Student: The target is a fimbrial protein from Pseudomonas aeruginosa: MEGYNLRATLEHNAFFTTCSTQKSTIDVNMGRPTAYDIKRGAVPDHGFSLDVVCEGLNPSIKPPVKVYFEGNSIQDGLLNLTGRGEAGVAQGVGISLTSSKGAALPFTQARALPLDWLASGAGTEMYRFVGSARYVATGGKITAGKADSILTYILEYN
The starting nanobody is: QVKLEESGGGLVQAGGSLRLSCAASERLSDDDLMAWFRQAPGAEREFVAVIFWSSGYTYYADSVKGRFTISRDNAKVTVYLQMNNLKREDTAVYFCAVIPLKRSDGKWGTFTYWGQGTQVTVSS

Tutor: All the structures and binding effects we discuss are computed rather than measured.

Student: Numbering each chain sequentially, what does the nanobody mutation Leu101 to Ser in CDR3 do?

Tutor: Predicted affinity falls. Serine replaces a hydrophobic side chain with a small polar one, but neither version has a reliable placement on the target, so no contact explains the drop.

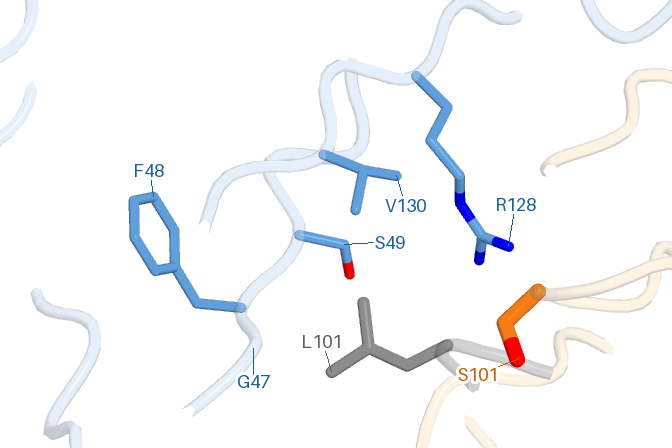
Leu101 to Ser near target Gly47, Phe48 and Val130, with the old side chain gray, the new one orange and target residues blue. The close-ups each come from a single predicted structure, whose polar contacts are dashed; the text counts only contacts that most of the models share.

Student: What about Phe52 to Tyr in CDR2, together with Leu101 to Arg?

Tutor: This mutant is less likely to bind, by the model. It adds a hydroxyl and a positive charge, but its position remains uncertain, and neither mutation can be singled out.

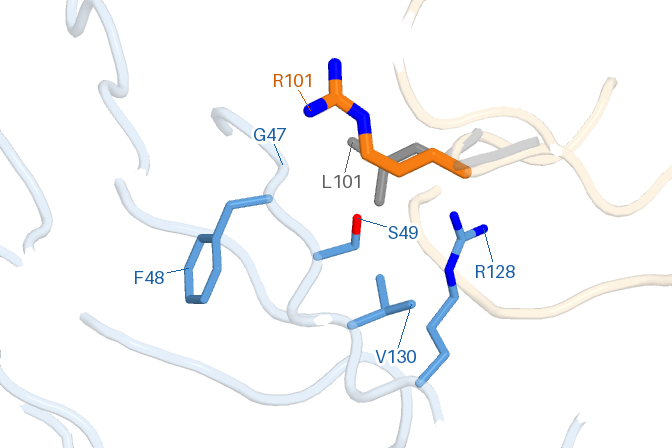
Leu101 to Arg near target Gly47, Phe48 and Arg128.

Student: And Ser104 to Arg, in CDR3?

Tutor: It lowers predicted affinity. With no dependable model of the complex, I can't tie that to the longer, charged side chain meeting any particular target residue.

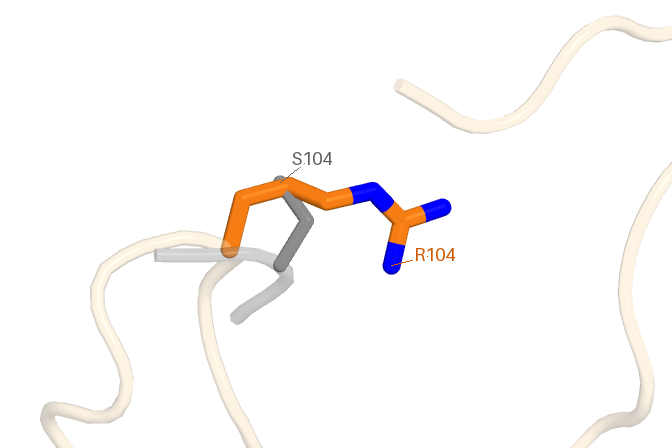
Ser104 to Arg, with no target residue close enough to be drawn.

Student: How does Asp30 to Trp in CDR1 fare with Ser55 to Lys in CDR2?

Tutor: The model makes binding less likely. Both side chains grow and the net charge becomes more positive, yet the nanobody still settles nowhere convincing.

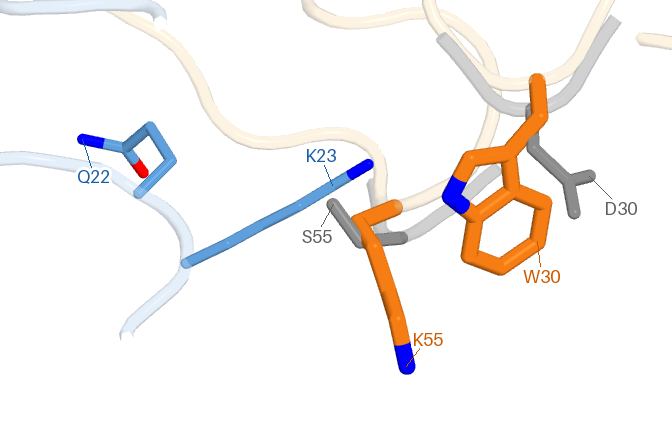
Asp30 to Trp and Ser55 to Lys, with target Gln22 and Lys23.

Student: Suppose we combine Ser55 to Tyr, Leu101 to Trp and Trp108 to Thr.

Tutor: Predicted affinity drops. Aromatic rings arrive in CDR2 and CDR3 while another leaves CDR3. The placement stays unresolved, and the separate effects are unknown.

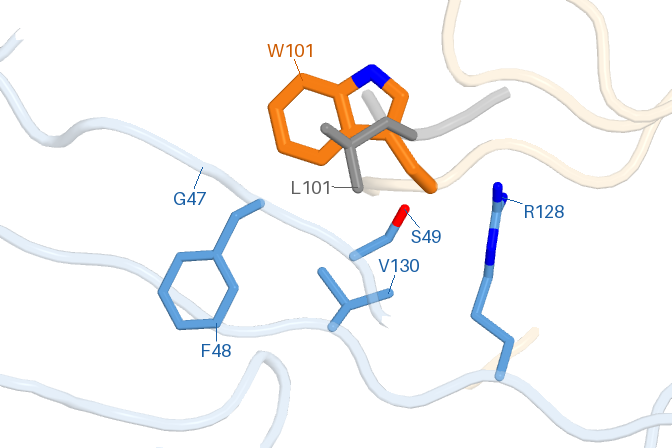
Leu101 to Trp near target Gly47, Phe48 and Val130.

Student: What happens with Thr110 to Arg, in CDR3?

Tutor: Binding is less likely, by the model. A short polar side chain becomes long and positive, but there are no trustworthy contacts to compare.

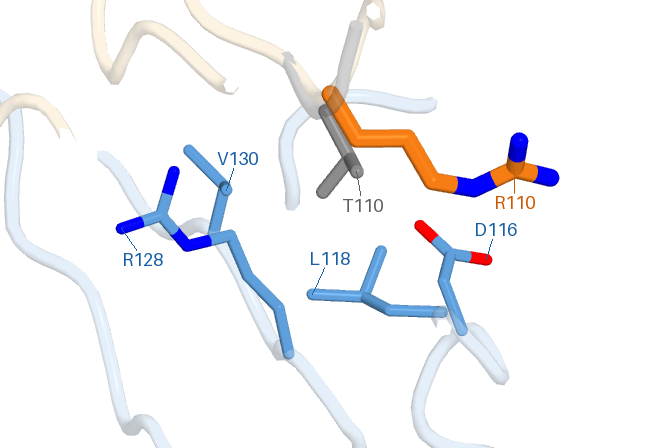
Thr110 to Arg near target Asp116, Leu118 and Arg128.

Student: And Asp31 to Ser and Leu33 to Ala in CDR1, plus Gly109 to Asn in CDR3?

Tutor: Together they reduce predicted affinity. CDR1 loses charge and bulk, and CDR3 loses a flexible glycine. The binding arrangement is too uncertain to say which matters.

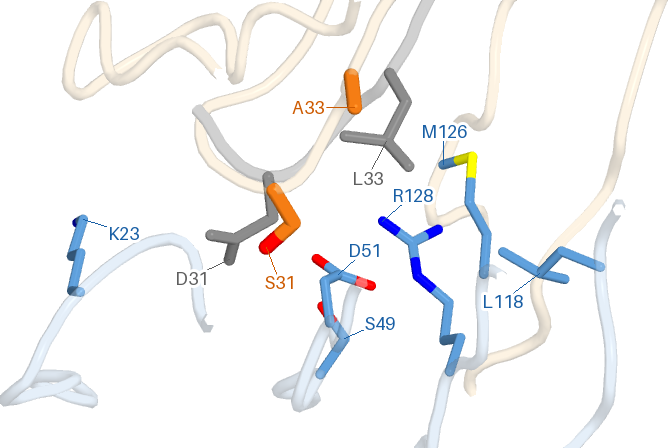
Asp31 to Ser and Leu33 to Ala near target Lys23, Asp51 and Arg128.

Student: What does Asp30 to Val do?

Tutor: Predicted affinity is essentially unchanged. Val30 makes no lasting contact with the target, which may be why losing the charge matters little. The starting nanobody remains the current lead.

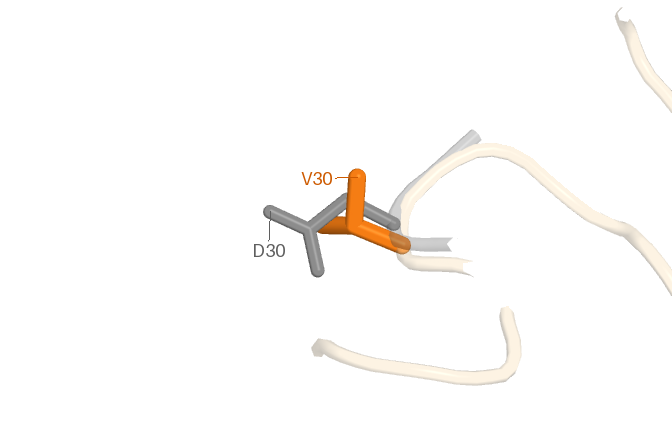
Asp30 to Val, with no target residue near enough to appear.

Student: How about Trp108 to Leu?

Tutor: Predicted affinity rises sharply, and this mutant becomes the current lead. The nanobody now has a defined placement, with Leu108 against the target's Gly47 and Val130. Glycine leaves a strand's backbone exposed, and a moderately sized hydrophobic side chain may fit there more easily than tryptophan, at least with CDR3 as it stands.

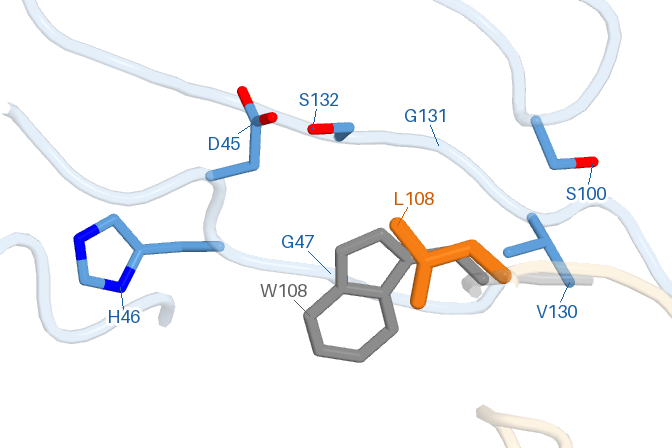
Trp108 to Leu near target Gly47, Val130 and Ser132.

Student: What about Tyr59 to Arg, in CDR2?

Tutor: This mutant is more likely to bind, by the model, so Arg59 joins Leu108 in the current lead. Tyr59 rests against the target's Gln22 and Val53. Arginine keeps the Val53 contact and forms a salt bridge with the target's Glu55, while the nanobody's Ser55 gains a hydrogen bond to Gln22. Arginine plausibly suits this spot because its hydrocarbon stem can cover a valine while its charged tip reaches an acid.

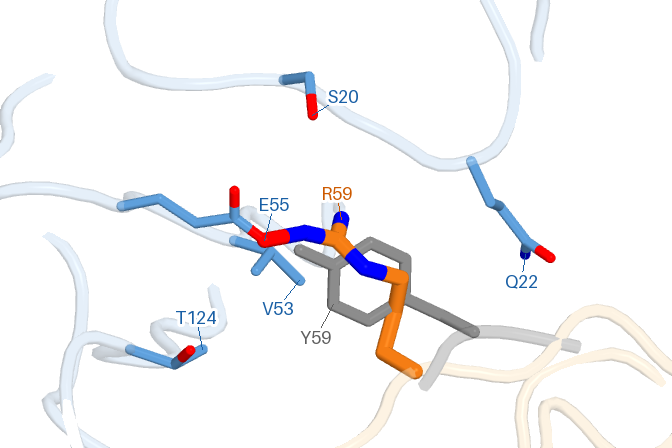
Tyr59 to Arg near target Gln22, Val53 and Glu55.

Student: And Lys107 to Arg with Leu108 to Trp, both in CDR3?

Tutor: Predicted affinity falls steeply. Neither residue at 107 engages the target consistently. In the current lead, Leu108 lies against the target's Gly47 and Ser132, whereas tryptophan lies against Asp45, His46 and Gly47. That shift could be costly, though this pair can't establish it.

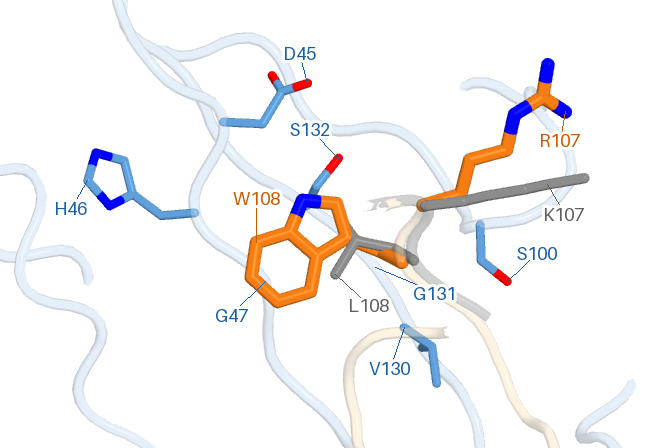
Lys107 to Arg and Leu108 to Trp, with target Asp45, His46, Gly47 and Ser132.

Student: What does Leu108 to Trp do alone?

Tutor: It makes binding far less likely, by the model, so the mutation at 107 isn't needed for a large loss. Tryptophan again gives up the target's Ser132 and sits on His46 and Gly47. I infer that this version of the loop accommodates the large ring poorly.

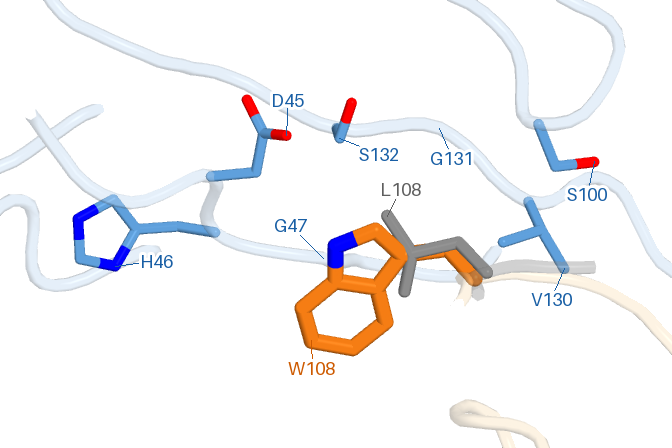
Leu108 to Trp near target His46, Gly47 and Ser132.

Student: How do Asp31 to Ser and Thr110 to Tyr fare together?

Tutor: There is a large fall in predicted affinity. In the current lead, Asp31 makes a backbone hydrogen bond to the target's Arg128, and Thr110 touches and hydrogen-bonds to the target's Asp116. The mutant loses any reliable placement. Removing an acid near arginine could hurt, as could crowding by tyrosine, but I can't separate them.

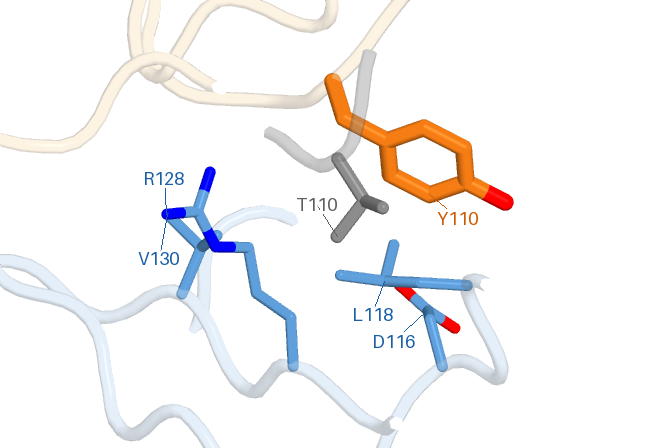
Thr110 to Tyr near target Asp116, Leu118 and Arg128.

Student: Suppose CDR3 takes Pro100 to Ala, Arg103 to Lys and Leu108 to Trp.

Tutor: Predicted affinity rises, and all three enter the current lead. Ala100 keeps proline's backbone hydrogen bond to the target's Arg128. Arg103 has no stable partner, but Lys103 forms a salt bridge with the target's Asp45. Trp108 trades Ser132 for His46, keeps Gly47 and now hydrogen-bonds to Asp45, as its ring NH allows.

Nearby, the nanobody's Thr110 moves from Asp116 to lie against and hydrogen-bond with Arg128, while its Ile99 loses a backbone bond to that arginine. The loop seems to resettle in a way that accommodates tryptophan, though no single mutation can take the credit here.

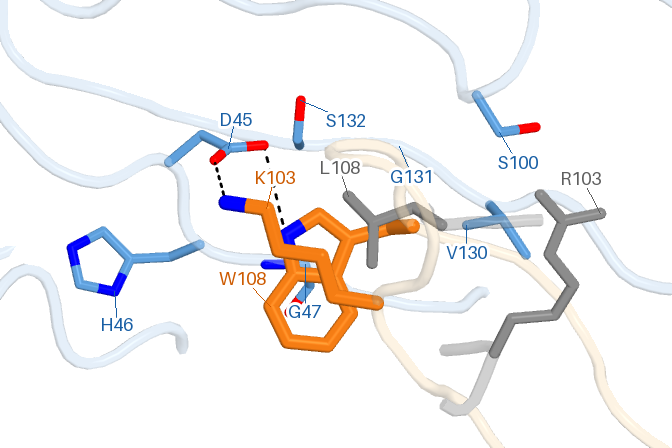
Arg103 to Lys and Leu108 to Trp near target Asp45, His46 and Gly47.

Student: What happens with Ala100 to Pro?

Tutor: The mutant is much less likely to bind, by the model. The backbone bond to the target's Arg128 survives, and the nanobody's Leu101 even gains contact with the target's Ser49, so the contacts don't explain it. Proline restricts the backbone and may block the loop shape that suits Trp108. That would fit the earlier poor results with Pro100 and Trp108 together.

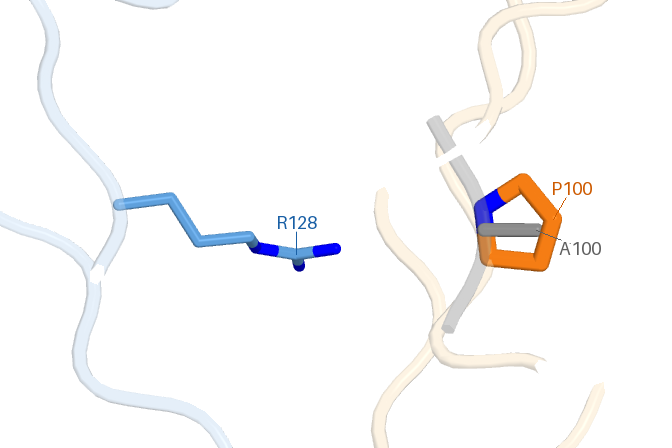
Ala100 to Pro beside target Arg128.

Student: And Gly109 to Pro?

Tutor: Predicted affinity declines. Gly109 just grazes the target's Val130, and proline has no persistent contact. Elsewhere, the nanobody's Ser55 loses its hydrogen bond to the target's Gln22, while its Asp62 meets the target's Gly123. Stiffening CDR3 here may shift the whole nanobody.

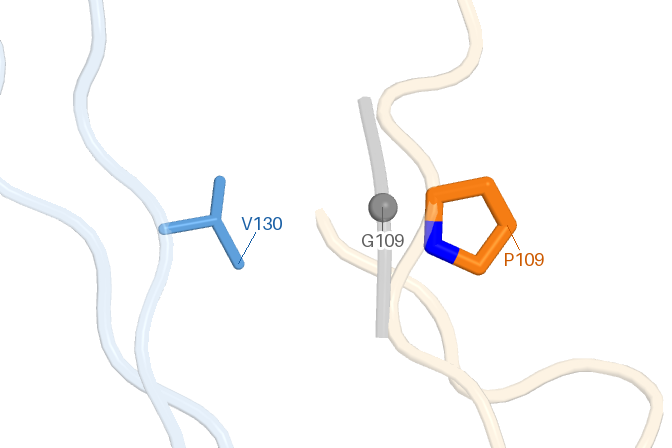
Gly109 to Pro beside target Val130.

Student: What about Leu33 to Val?

Tutor: Predicted affinity drops a long way. Leu33 only brushes the target's Asp51, Met126 and Arg128, and the shorter valine misses Met126. More seems to happen in the nanobody's framework: Phe37 leaves the target's Ala119, and Phe47 loses both its contact with Thr124 and its backbone pairing with Ser120. A new salt bridge from the nanobody's Asp31 to the target's Lys23 doesn't compensate. Leucine may support the seating of the framework despite touching so little itself.

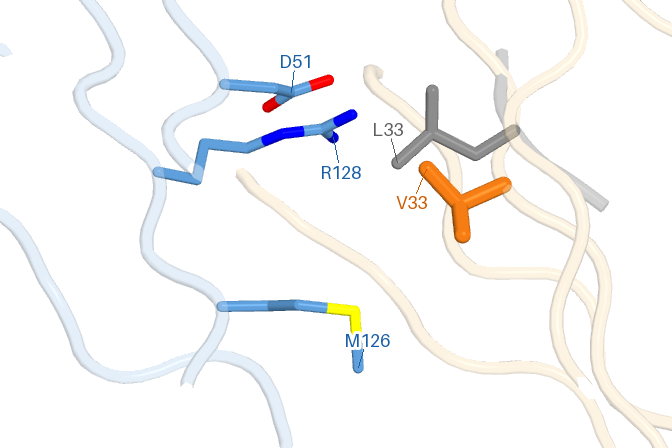
Leu33 to Val near target Asp51, Met126 and Arg128.

Student: How does Ser55 to Val fare with Tyr57 to Lys, both in CDR2?

Tutor: The model finds this mutant more likely to bind, and it becomes the current lead. Ser55's hydrogen bond to the target's Gln22 gives way to Val55 resting against Lys23, plausibly on its hydrocarbon stem. Tyr57 covers the target's Thr21 and Gln22, while Lys57 keeps only Gln22.

The nanobody also gains a backbone hydrogen bond from Asp30 and a salt bridge from Asp31, both to Lys23, and Arg59 hydrogen-bonds to Gln22. Ala100 loses its backbone bond to Arg128. A closer fit around this target loop may explain the gain, which belongs to the pair.

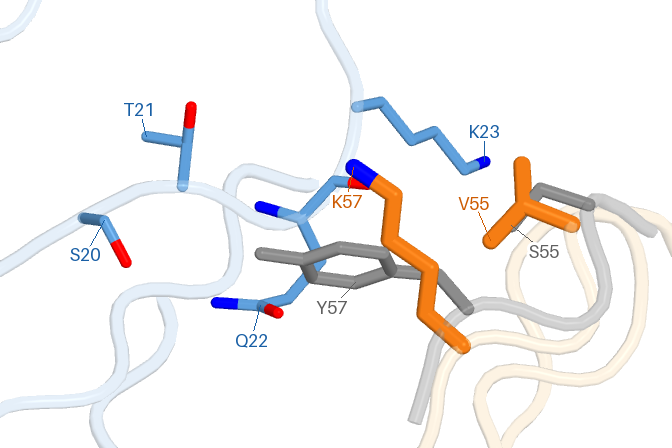
Ser55 to Val and Tyr57 to Lys near target Thr21, Gln22 and Lys23.

Student: Which design is best overall?

Tutor: That last mutant, with a confidently modelled interface and far higher predicted affinity than the start. It carries Ser55 to Val, Tyr57 to Lys, Tyr59 to Arg, Pro100 to Ala and Arg103 to Lys, with the original Trp108 restored: QVKLEESGGGLVQAGGSLRLSCAASERLSDDDLMAWFRQAPGAEREFVAVIFWSVGKTRYADSVKGRFTISRDNAKVTVYLQMNNLKREDTAVYFCAVIALKKSDGKWGTFTYWGQGTQVTVSS

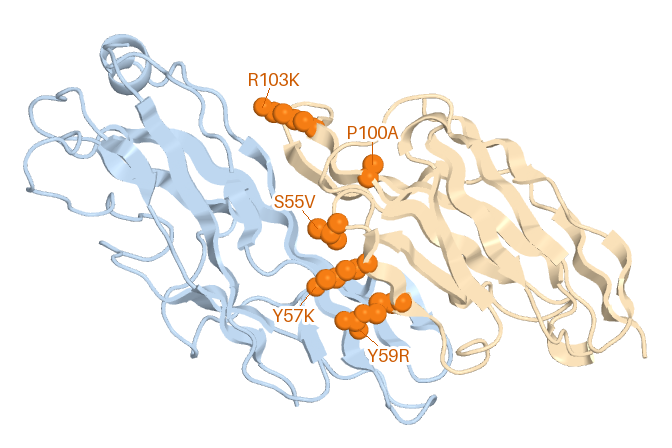
The final complex, with the target pale blue, the nanobody pale orange and side chains that differ from the start as orange spheres.

Student: So what does this target want from a binder?

Tutor: The predictions favor hydrophobic cover for its strands, with complementary charges around them. The nanobody's Phe37 and Ile99 cover the target's Ala119 and Leu118, and its Phe47 pairs backbones with Ser120 and joins Val50 on Met126. Its Phe52 covers the target's Val53, and its Leu101 lies across Gly47, Phe48 and Val130. These roles come mostly from modelled contacts rather than isolated mutations.

The target's acids suit long, positive side chains: Arg59 and Lys65 for Glu55, and Lys103 for Asp45, which also accepts a hydrogen bond from Trp108. The target's Lys23 suits an acid at 31 and a small hydrophobic neighbor at 55, while its Arg128 takes hydrogen bonds from Thr110 and the backbone at 31.

The predictions argue against shortening Leu33, placing proline at 109, or changing Asp31 to Ser together with Thr110 to Tyr. Above all, they favor matching position 108 to its loop: leucine when Pro100 is present, and tryptophan only alongside Ala100, here with Lys103.